# Review of a minibinder against a Bradymonadales SRPBCC family protein

Target, an SRPBCC family protein from Bradymonadales: MAKISVTDKVTYPRELVYRTFRDDLDDLDAYLPDIESITTKDREDIDDNTTKVVRVWKAKDEEIPKLARKFIKPEMLQWTDTAVWHKDEWTCDWDMEVGFLSDAITAKGTNRYIDKGDEVEIIIDGTLEVDARQIPGVPGMLAGRVGKAVEDFVVKMITPNLKDVNRGMEKYLAENE

Starting binder, 71 residues: SIEELEKKAKEFAEQEDKMTPEDHEKQVEDLFKDIEDEEYTPTEVIETLLDNGNEELLLLFLFRLIEQASN

In silico complex, binder last:
């Protein structure tokens, strides 16, 4: 199990940023250099404070080495983000299923949105777990080592991208607010 | 041999940062073709890449295994 930990800042007020991530995230895809699309598949307003949103994210294929693209199916460039937004707490609990290792990779965590006046601090804390026994051809005796190597690699690759979402939010708000 | 596979994987890792995308693709294809021609087992390849710390090559090899199982 690998840890995801990012602290970043967006130069806009907390309520605006929080509501924009919750309600309008699909519109950010044009501002995210590594993302092909973000599409809301389901939304449930559980109560006045709690909203569940299910979104599918599709990565641009330029992020994968050209050779790997020959072996990657379209569903492998996608992940499903199930997010529960808690307005009174200014948090979001999320769970991601990754398409190319959908049975093998579990990522989940919590984002916290901290009011800093004219800007918001965003704290992302999560975990990534890889069950390499679910990967075809991986011998059971090596699954622990494979799982750890994949976890470490994925964390290293995604951490800069988590900040890119916040830069995209800043660009989006500059043009639309 | 396993020693030969290990040597090729290390040489790839040393040059990886200097490659254009086309050079990188070609060398990965050549390495994976050598793996097939020499009939290394998935266990042999995975263990070698783990021992060498070749994380990107390991991921690419896993993609190949997944793709093969899907067809």

The site is largely hydrophobic, with charged residues at its margins. In the starting design, binder helix 2 lies against target Pro65, Leu67 and Lys70, while helix 3 meets target Val138, Pro139, Leu142, Arg145 and Val146. Helix 4 reaches target Phe71, Phe100, Leu101, Phe153 and the loop from Ile135 to Gly137. All structures and binding effects here come from a computer model, and none is measured.

Each trial modifies the parent, meaning the best design so far. Replacements are always in the binder.

1. Leu58 to Asn is paired with Ile66 to Val. Leu58 only grazes target Ala149, while Ile66 rests against target Leu101 and Ile135. Introducing the pair sharply decreases predicted affinity, and the starting design remains the parent. The model cannot place the variant reliably, so there are no new contacts to read. Both replacements remove hydrophobic surface from helix 4, and this trial cannot separate their effects.

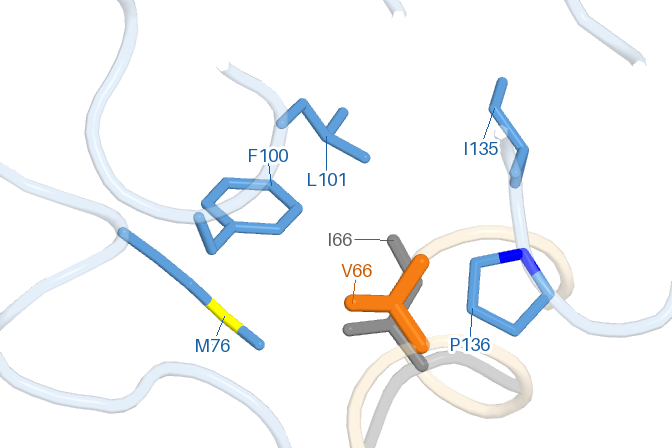
Ile66 to Val, with the old side chain in gray, the new one in orange, and target Met76, Phe100, Leu101, Ile135 and Pro136 in blue. Throughout, dashed lines are the polar contacts of just the one model drawn; the discussion ignores those that don't recur across predictions.

2. Phe63 to Leu is paired with Ile66 to Gln. Phe63 contacts target Ile72 and Phe100, and Ile66 contacts target Leu101 and Ile135. With both in place, the binder is predicted to outbind the parent, and it becomes the new parent. Leu63 meets target Met76, Phe100 and Leu101, and Gln66 lies along target Leu101 and Pro136, although binder Ser70 loses its hydrogen bond to target Lys73. The smaller leucine may seat the helix better, but either replacement could supply the gain.

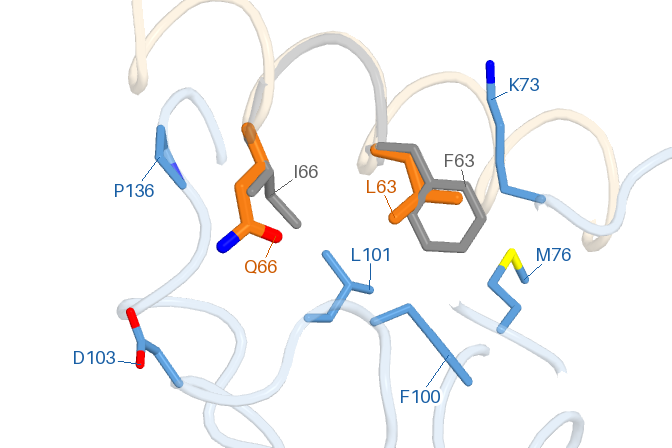
Phe63 to Leu and Ile66 to Gln near target Lys73, Met76, Phe100, Leu101, Asp103 and Pro136, with the old binder overlaid on the new pose.

3. Here Leu62 to Phe is examined, at a helix 4 position touching target Ile135 and Val146. Modelled binding is greatly diminished, and Leu62 stays. The ring keeps those partners and adds target Val138 and Val150, but binder Leu63 loses target Leu101 and binder Ala69 loses target Pro136. The extra bulk probably displaces the end of the helix, costing more than the local packing gains.

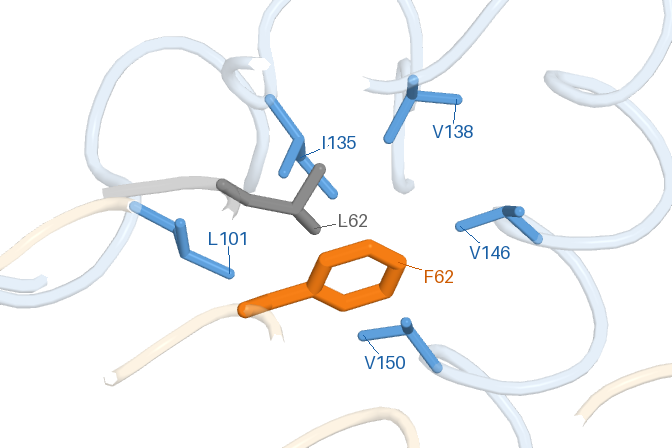
Leu62 to Phe among target Leu101, Ile135, Val138, Val146 and Val150.

4. Leu58 to Lys changes the helix 4 residue that brushes target Ala149. Introducing it greatly decreases predicted affinity, so the parent stands. No dependable bound structure emerges. Since the leucine makes so little target contact, it may instead support the binder's own packing, or occupy a sheltered space where a charge is costly.

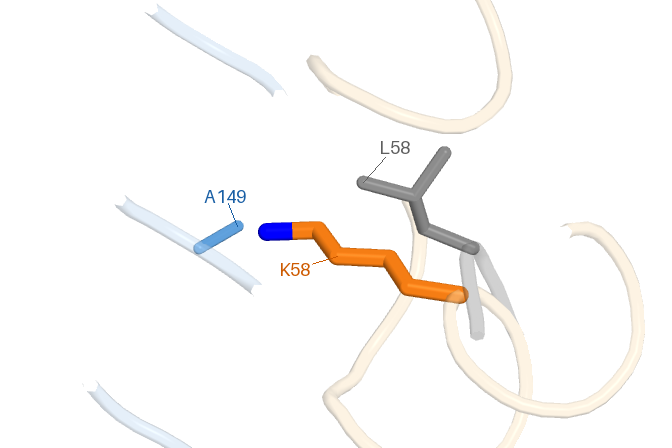
Leu58 to Lys beside target Ala149, with the variant overlaid on the parent's pose.

5. Leu57 to Ser alters a helix 4 residue with no consistent target contact. With serine in place, the binder is predicted to underperform the parent and is set aside. Ser57 also stays clear of the target, while binder Pro21, Glu25 and Leu59 gain contacts with target Pro65, Leu67 and Leu101, respectively. Those gains do not explain the loss. Serine, being small, polar and a poorer helix former, may loosen the fold.

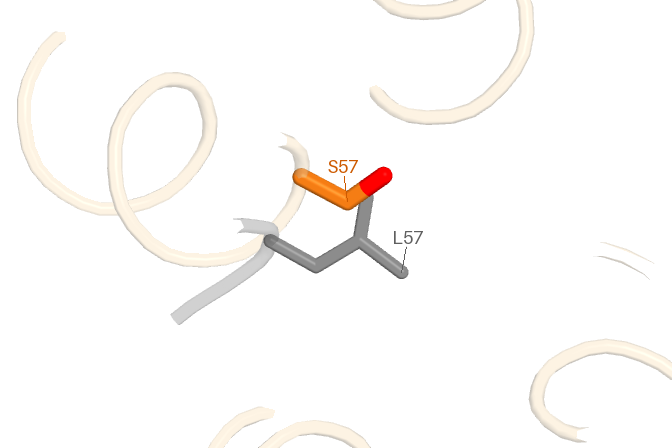
Leu57 to Ser, with the old binder overlaid on the new pose and no target residue near enough to draw.

6. This trial examines Glu56 to Gly, where the helix 4 glutamate lightly touches target Leu67. Computed binding is essentially unaffected, and the parent is retained. Gly56 makes only glancing contact with target Phe71 and Phe153, suggesting that the glutamate contributes little on balance.

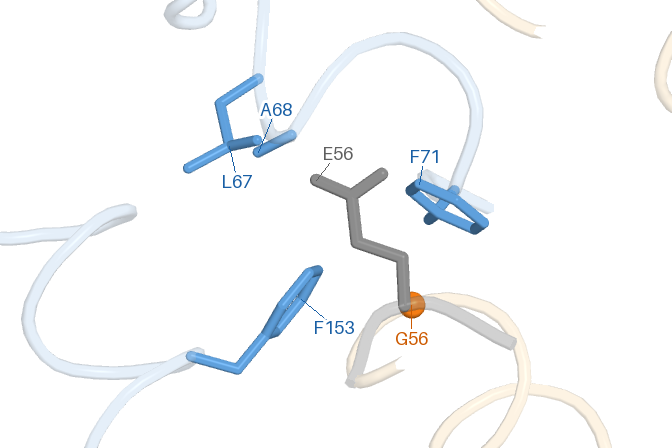
Glu56 to Gly near target Leu67, Ala68, Phe71 and Phe153.

7. Glu16 to Asp is paired with Ala69 to Phe. Glu16, in helix 1, has no lasting target contact, while Ala69, near the end of helix 4, sits against target Pro136. Introducing them decreases predicted affinity, and neither is kept. Asp16 remains off the interface, and Phe69 covers target Pro136 and Gly137. Other gains include a hydrogen bond from binder Gln66 to the backbone of target Ser102, so the contacts leave the decline unexplained. The ring may fit the loop awkwardly, or aspartate may weaken helix 1.

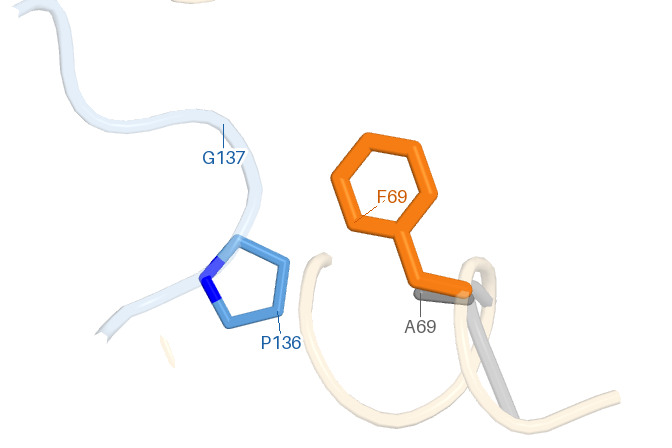
Ala69 to Phe beside target Pro136 and Gly137, with the old binder overlaid on the new pose.

8. Glu16 to Asn is paired with Leu50 to Gln. Glu16 lies outside the interface, whereas Leu50, in helix 3, leans on target Arg145 and Val146. With both in place, the binder is expected to fall far short of the parent, which stands. The model finds no convincing placement for the variant. A polar amide may be a poor partner for the valine and the arginine's hydrocarbon stem, though the effect of position 50 is not isolated.

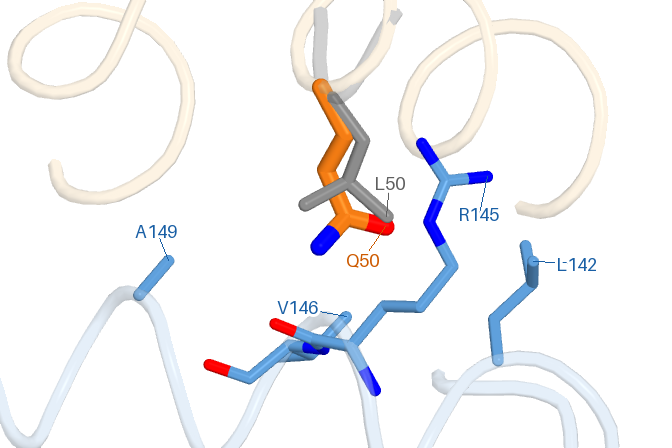
Leu50 to Gln near target Leu142, Arg145, Val146 and Ala149, with the variant overlaid on the parent's pose.

9. Here Leu58 to Gln is examined, replacing the leucine that skims target Ala149. Predicted binding is strongly diminished, and Leu58 stays. Gln58 only brushes target Val146, Ala149 and Val150. Binder Glu55 gains contact with target Phe153 and escapes the like charge of target Asp152, changes that do not account for the loss. Asparagine, lysine and glutamine at position 58 all accompany large losses, which suggests a need for a hydrophobic side chain.

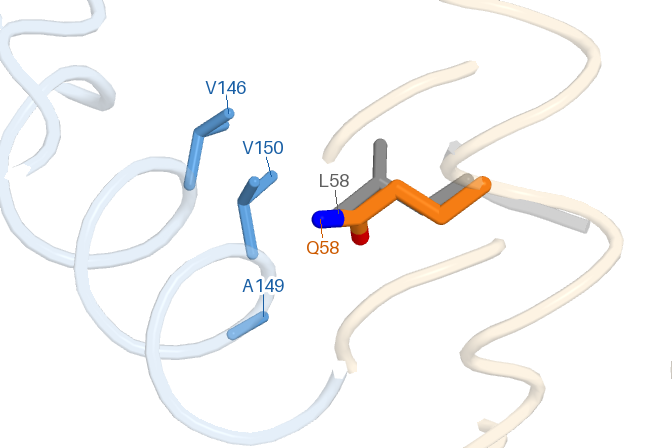
Leu58 to Gln near target Val146, Ala149 and Val150, with the old binder overlaid on the new pose.

10. Glu16 to Asp is paired with Leu50 to Ala. Of the old residues, only Leu50 engages the target, at Arg145 and Val146. Introducing the pair greatly decreases computed affinity, and the parent is unchanged. Ala50 still touches target Arg145 but no longer reaches Val146. Together with trial 8, this suggests that position 50 needs both length and hydrophobicity, although position 16 also changes each time.

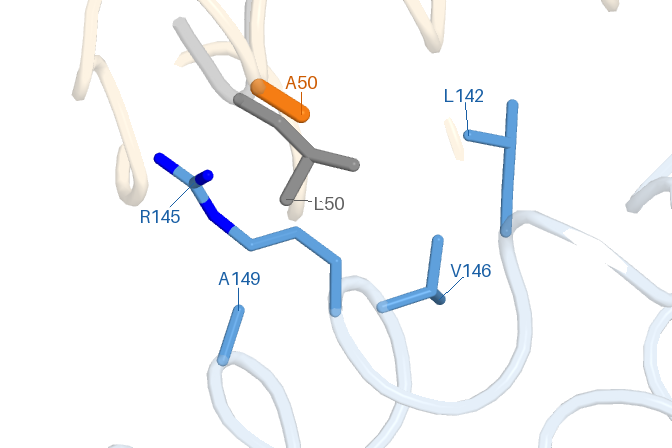
Leu50 to Ala near target Leu142, Arg145, Val146 and Ala149.

11. Leu59 to Phe changes a helix 4 residue resting on target Phe153. With phenylalanine in place, the binder is predicted to outbind the parent and takes its place. Phe59 keeps that contact and adds target Phe100 and Leu101. Binder His24 and Glu25 also gain contact with target Ala68, and Glu25 forms a hydrogen bond to the backbone of target Arg69. The ring probably fills an aromatic-lined space that leucine only partly occupies.

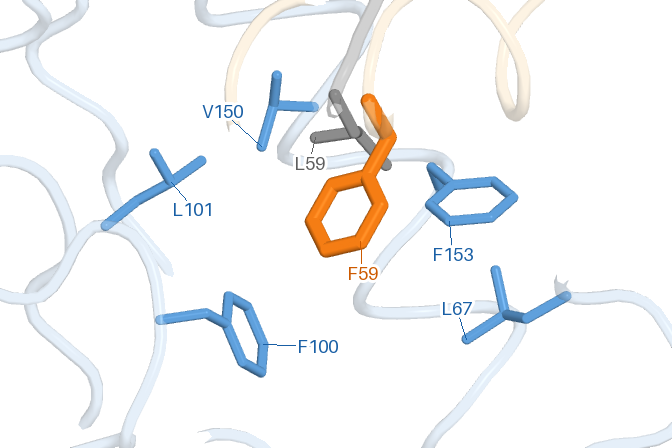
Leu59 to Phe among target Leu67, Phe100, Leu101, Val150 and Phe153.

12. This trial examines Ile46 to Lys with Gln66 to Asn. Ile46, in helix 3, contacts target Val138 and Leu142, and Gln66 contacts target Leu101. Modelled binding is severely diminished, and both replacements are dropped. The bound arrangement is too uncertain to interpret. A charge against a hydrophobic patch is a plausible cause, but the shorter side chain at position 66 may contribute.

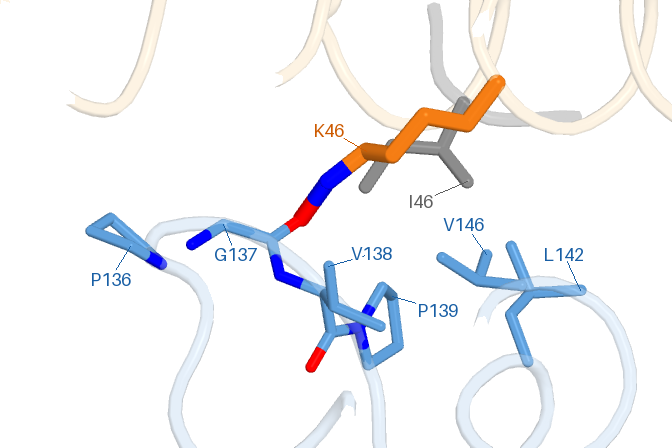
Ile46 to Lys near target Pro136, Gly137, Val138, Pro139, Leu142 and Val146.

13. Pro42 to Ser alters a helix 3 residue in marginal contact with target Gly137. Introducing it leaves predicted affinity about the same, so Pro42 is retained. Ser42 forms a hydrogen bond to that glycine's backbone. The bond may simply replace bonds to water, yielding little net benefit.

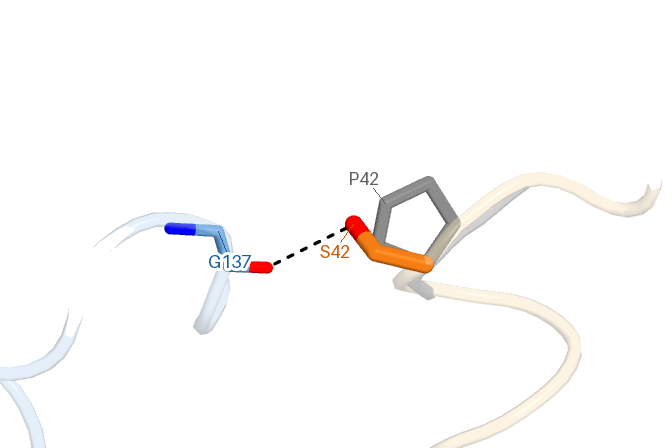
Pro42 to Ser beside target Gly137.

14. Glu25 to Val is paired with Glu56 to Lys. Glu25, in helix 2, touches target Ala68 and Lys70 and hydrogen-bonds to the target backbone at Arg69 and Lys70. In this parent, Glu56 touches target Leu67 and Phe153 and hydrogen-bonds to the backbone of target Ala68. With both replacements in place, the binder is predicted to outbind the parent, and both are carried forward. Val25 nestles among target Pro65, Leu67, Ala68 and Phe71, while Lys56 keeps only target Phe153. Binder Pro21 and Glu22 gain target Pro65 as some other helix 2 contacts lapse, and binder Arg64 approaches the like charge of target Lys70. Hydrophobic packing may outweigh the lost hydrogen bonds, but neither replacement is tested alone.

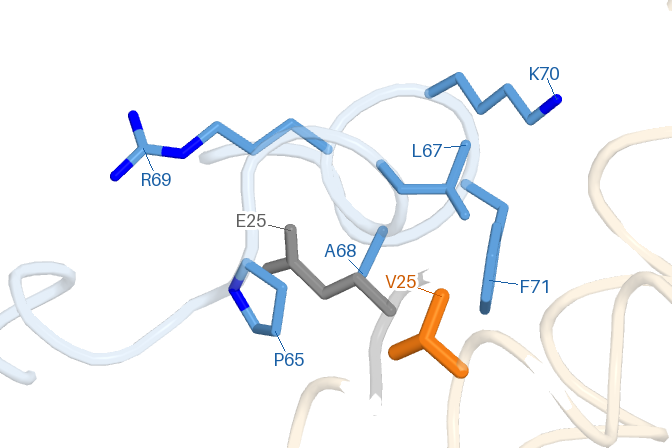
Glu25 to Val among target Pro65, Leu67, Ala68, Arg69, Lys70 and Phe71.

15. Here Asp17 to Glu and Ile46 to Met are examined. Asp17, in helix 1, has no regular target partner, and Ile46 lies against target Leu142. Predicted binding is largely unaffected, and the parent stands. Glu17 stays off the interface, Met46 shifts to target Val138 and Pro139, and target Lys70 loses both its salt bridge with binder Glu29 and its closeness to binder Arg64. These changes may cancel, with methionine preserving the hydrophobic character of position 46.

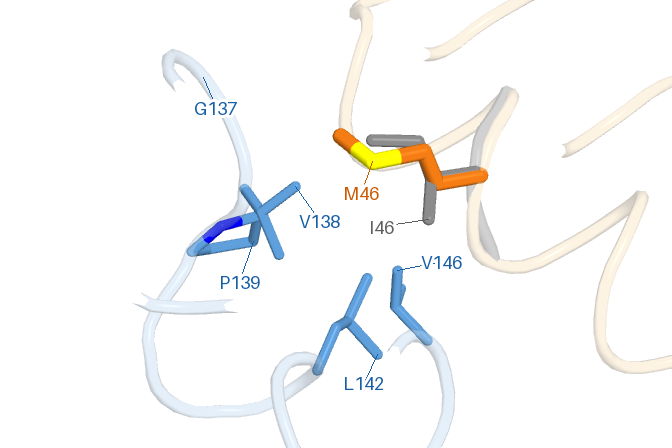
Ile46 to Met near target Gly137, Val138, Pro139, Leu142 and Val146.

The best design overall comes from trial 14 and carries Glu25 to Val, Glu56 to Lys, Leu59 to Phe, Phe63 to Leu and Ile66 to Gln. Its interface is modelled with confidence, and it is predicted to bind far better than the starting design.

Final binder: SIEELEKKAKEFAEQEDKMTPEDHVKQVEDLFKDIEDEEYTPTEVIETLLDNGNEKLLFLFLLRLQEQASN

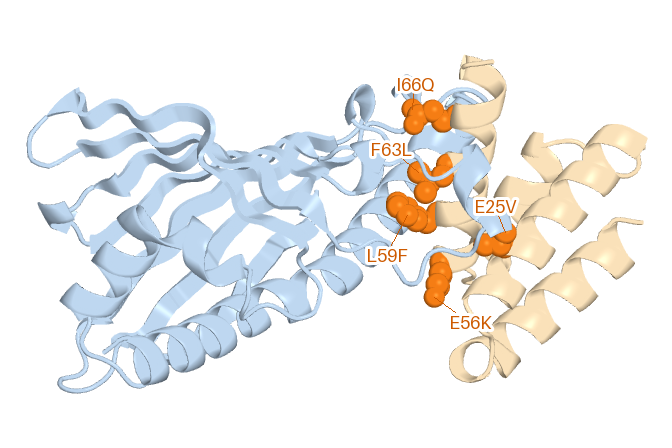
The whole final complex, with the target in pale blue, the binder in pale orange and side chains that differ from the start as orange spheres.

The predictions favor a hydrophobic face on binder helix 4, sized to each position. Phenylalanine at 59 spans target Phe100, Leu101 and Phe153, whereas leucine at 62 suits target Ile135 and Val146. Binder Leu63 and Gln66 are favored as a pair beside target Leu101. So are binder Val25 and Lys56, facing the target's Pro65 to Phe71 stretch and Phe153, respectively.

On helix 3, paired trials point to leucine at 50 and isoleucine or methionine at 46, covering the target from Val138 to Val146. At the margins, binder Glu29, Asp51 and Glu55 form modelled salt bridges with target Lys70, Arg145 and Lys156, respectively, though no trial replaces them.

The predictions argue against phenylalanine at binder position 62 and, less directly, against lysine at 46, a small or polar residue at 50, and phenylalanine at 69. They also disfavor polar replacements for binder Leu57 and especially Leu58, even though these leucines make little or no contact with the target.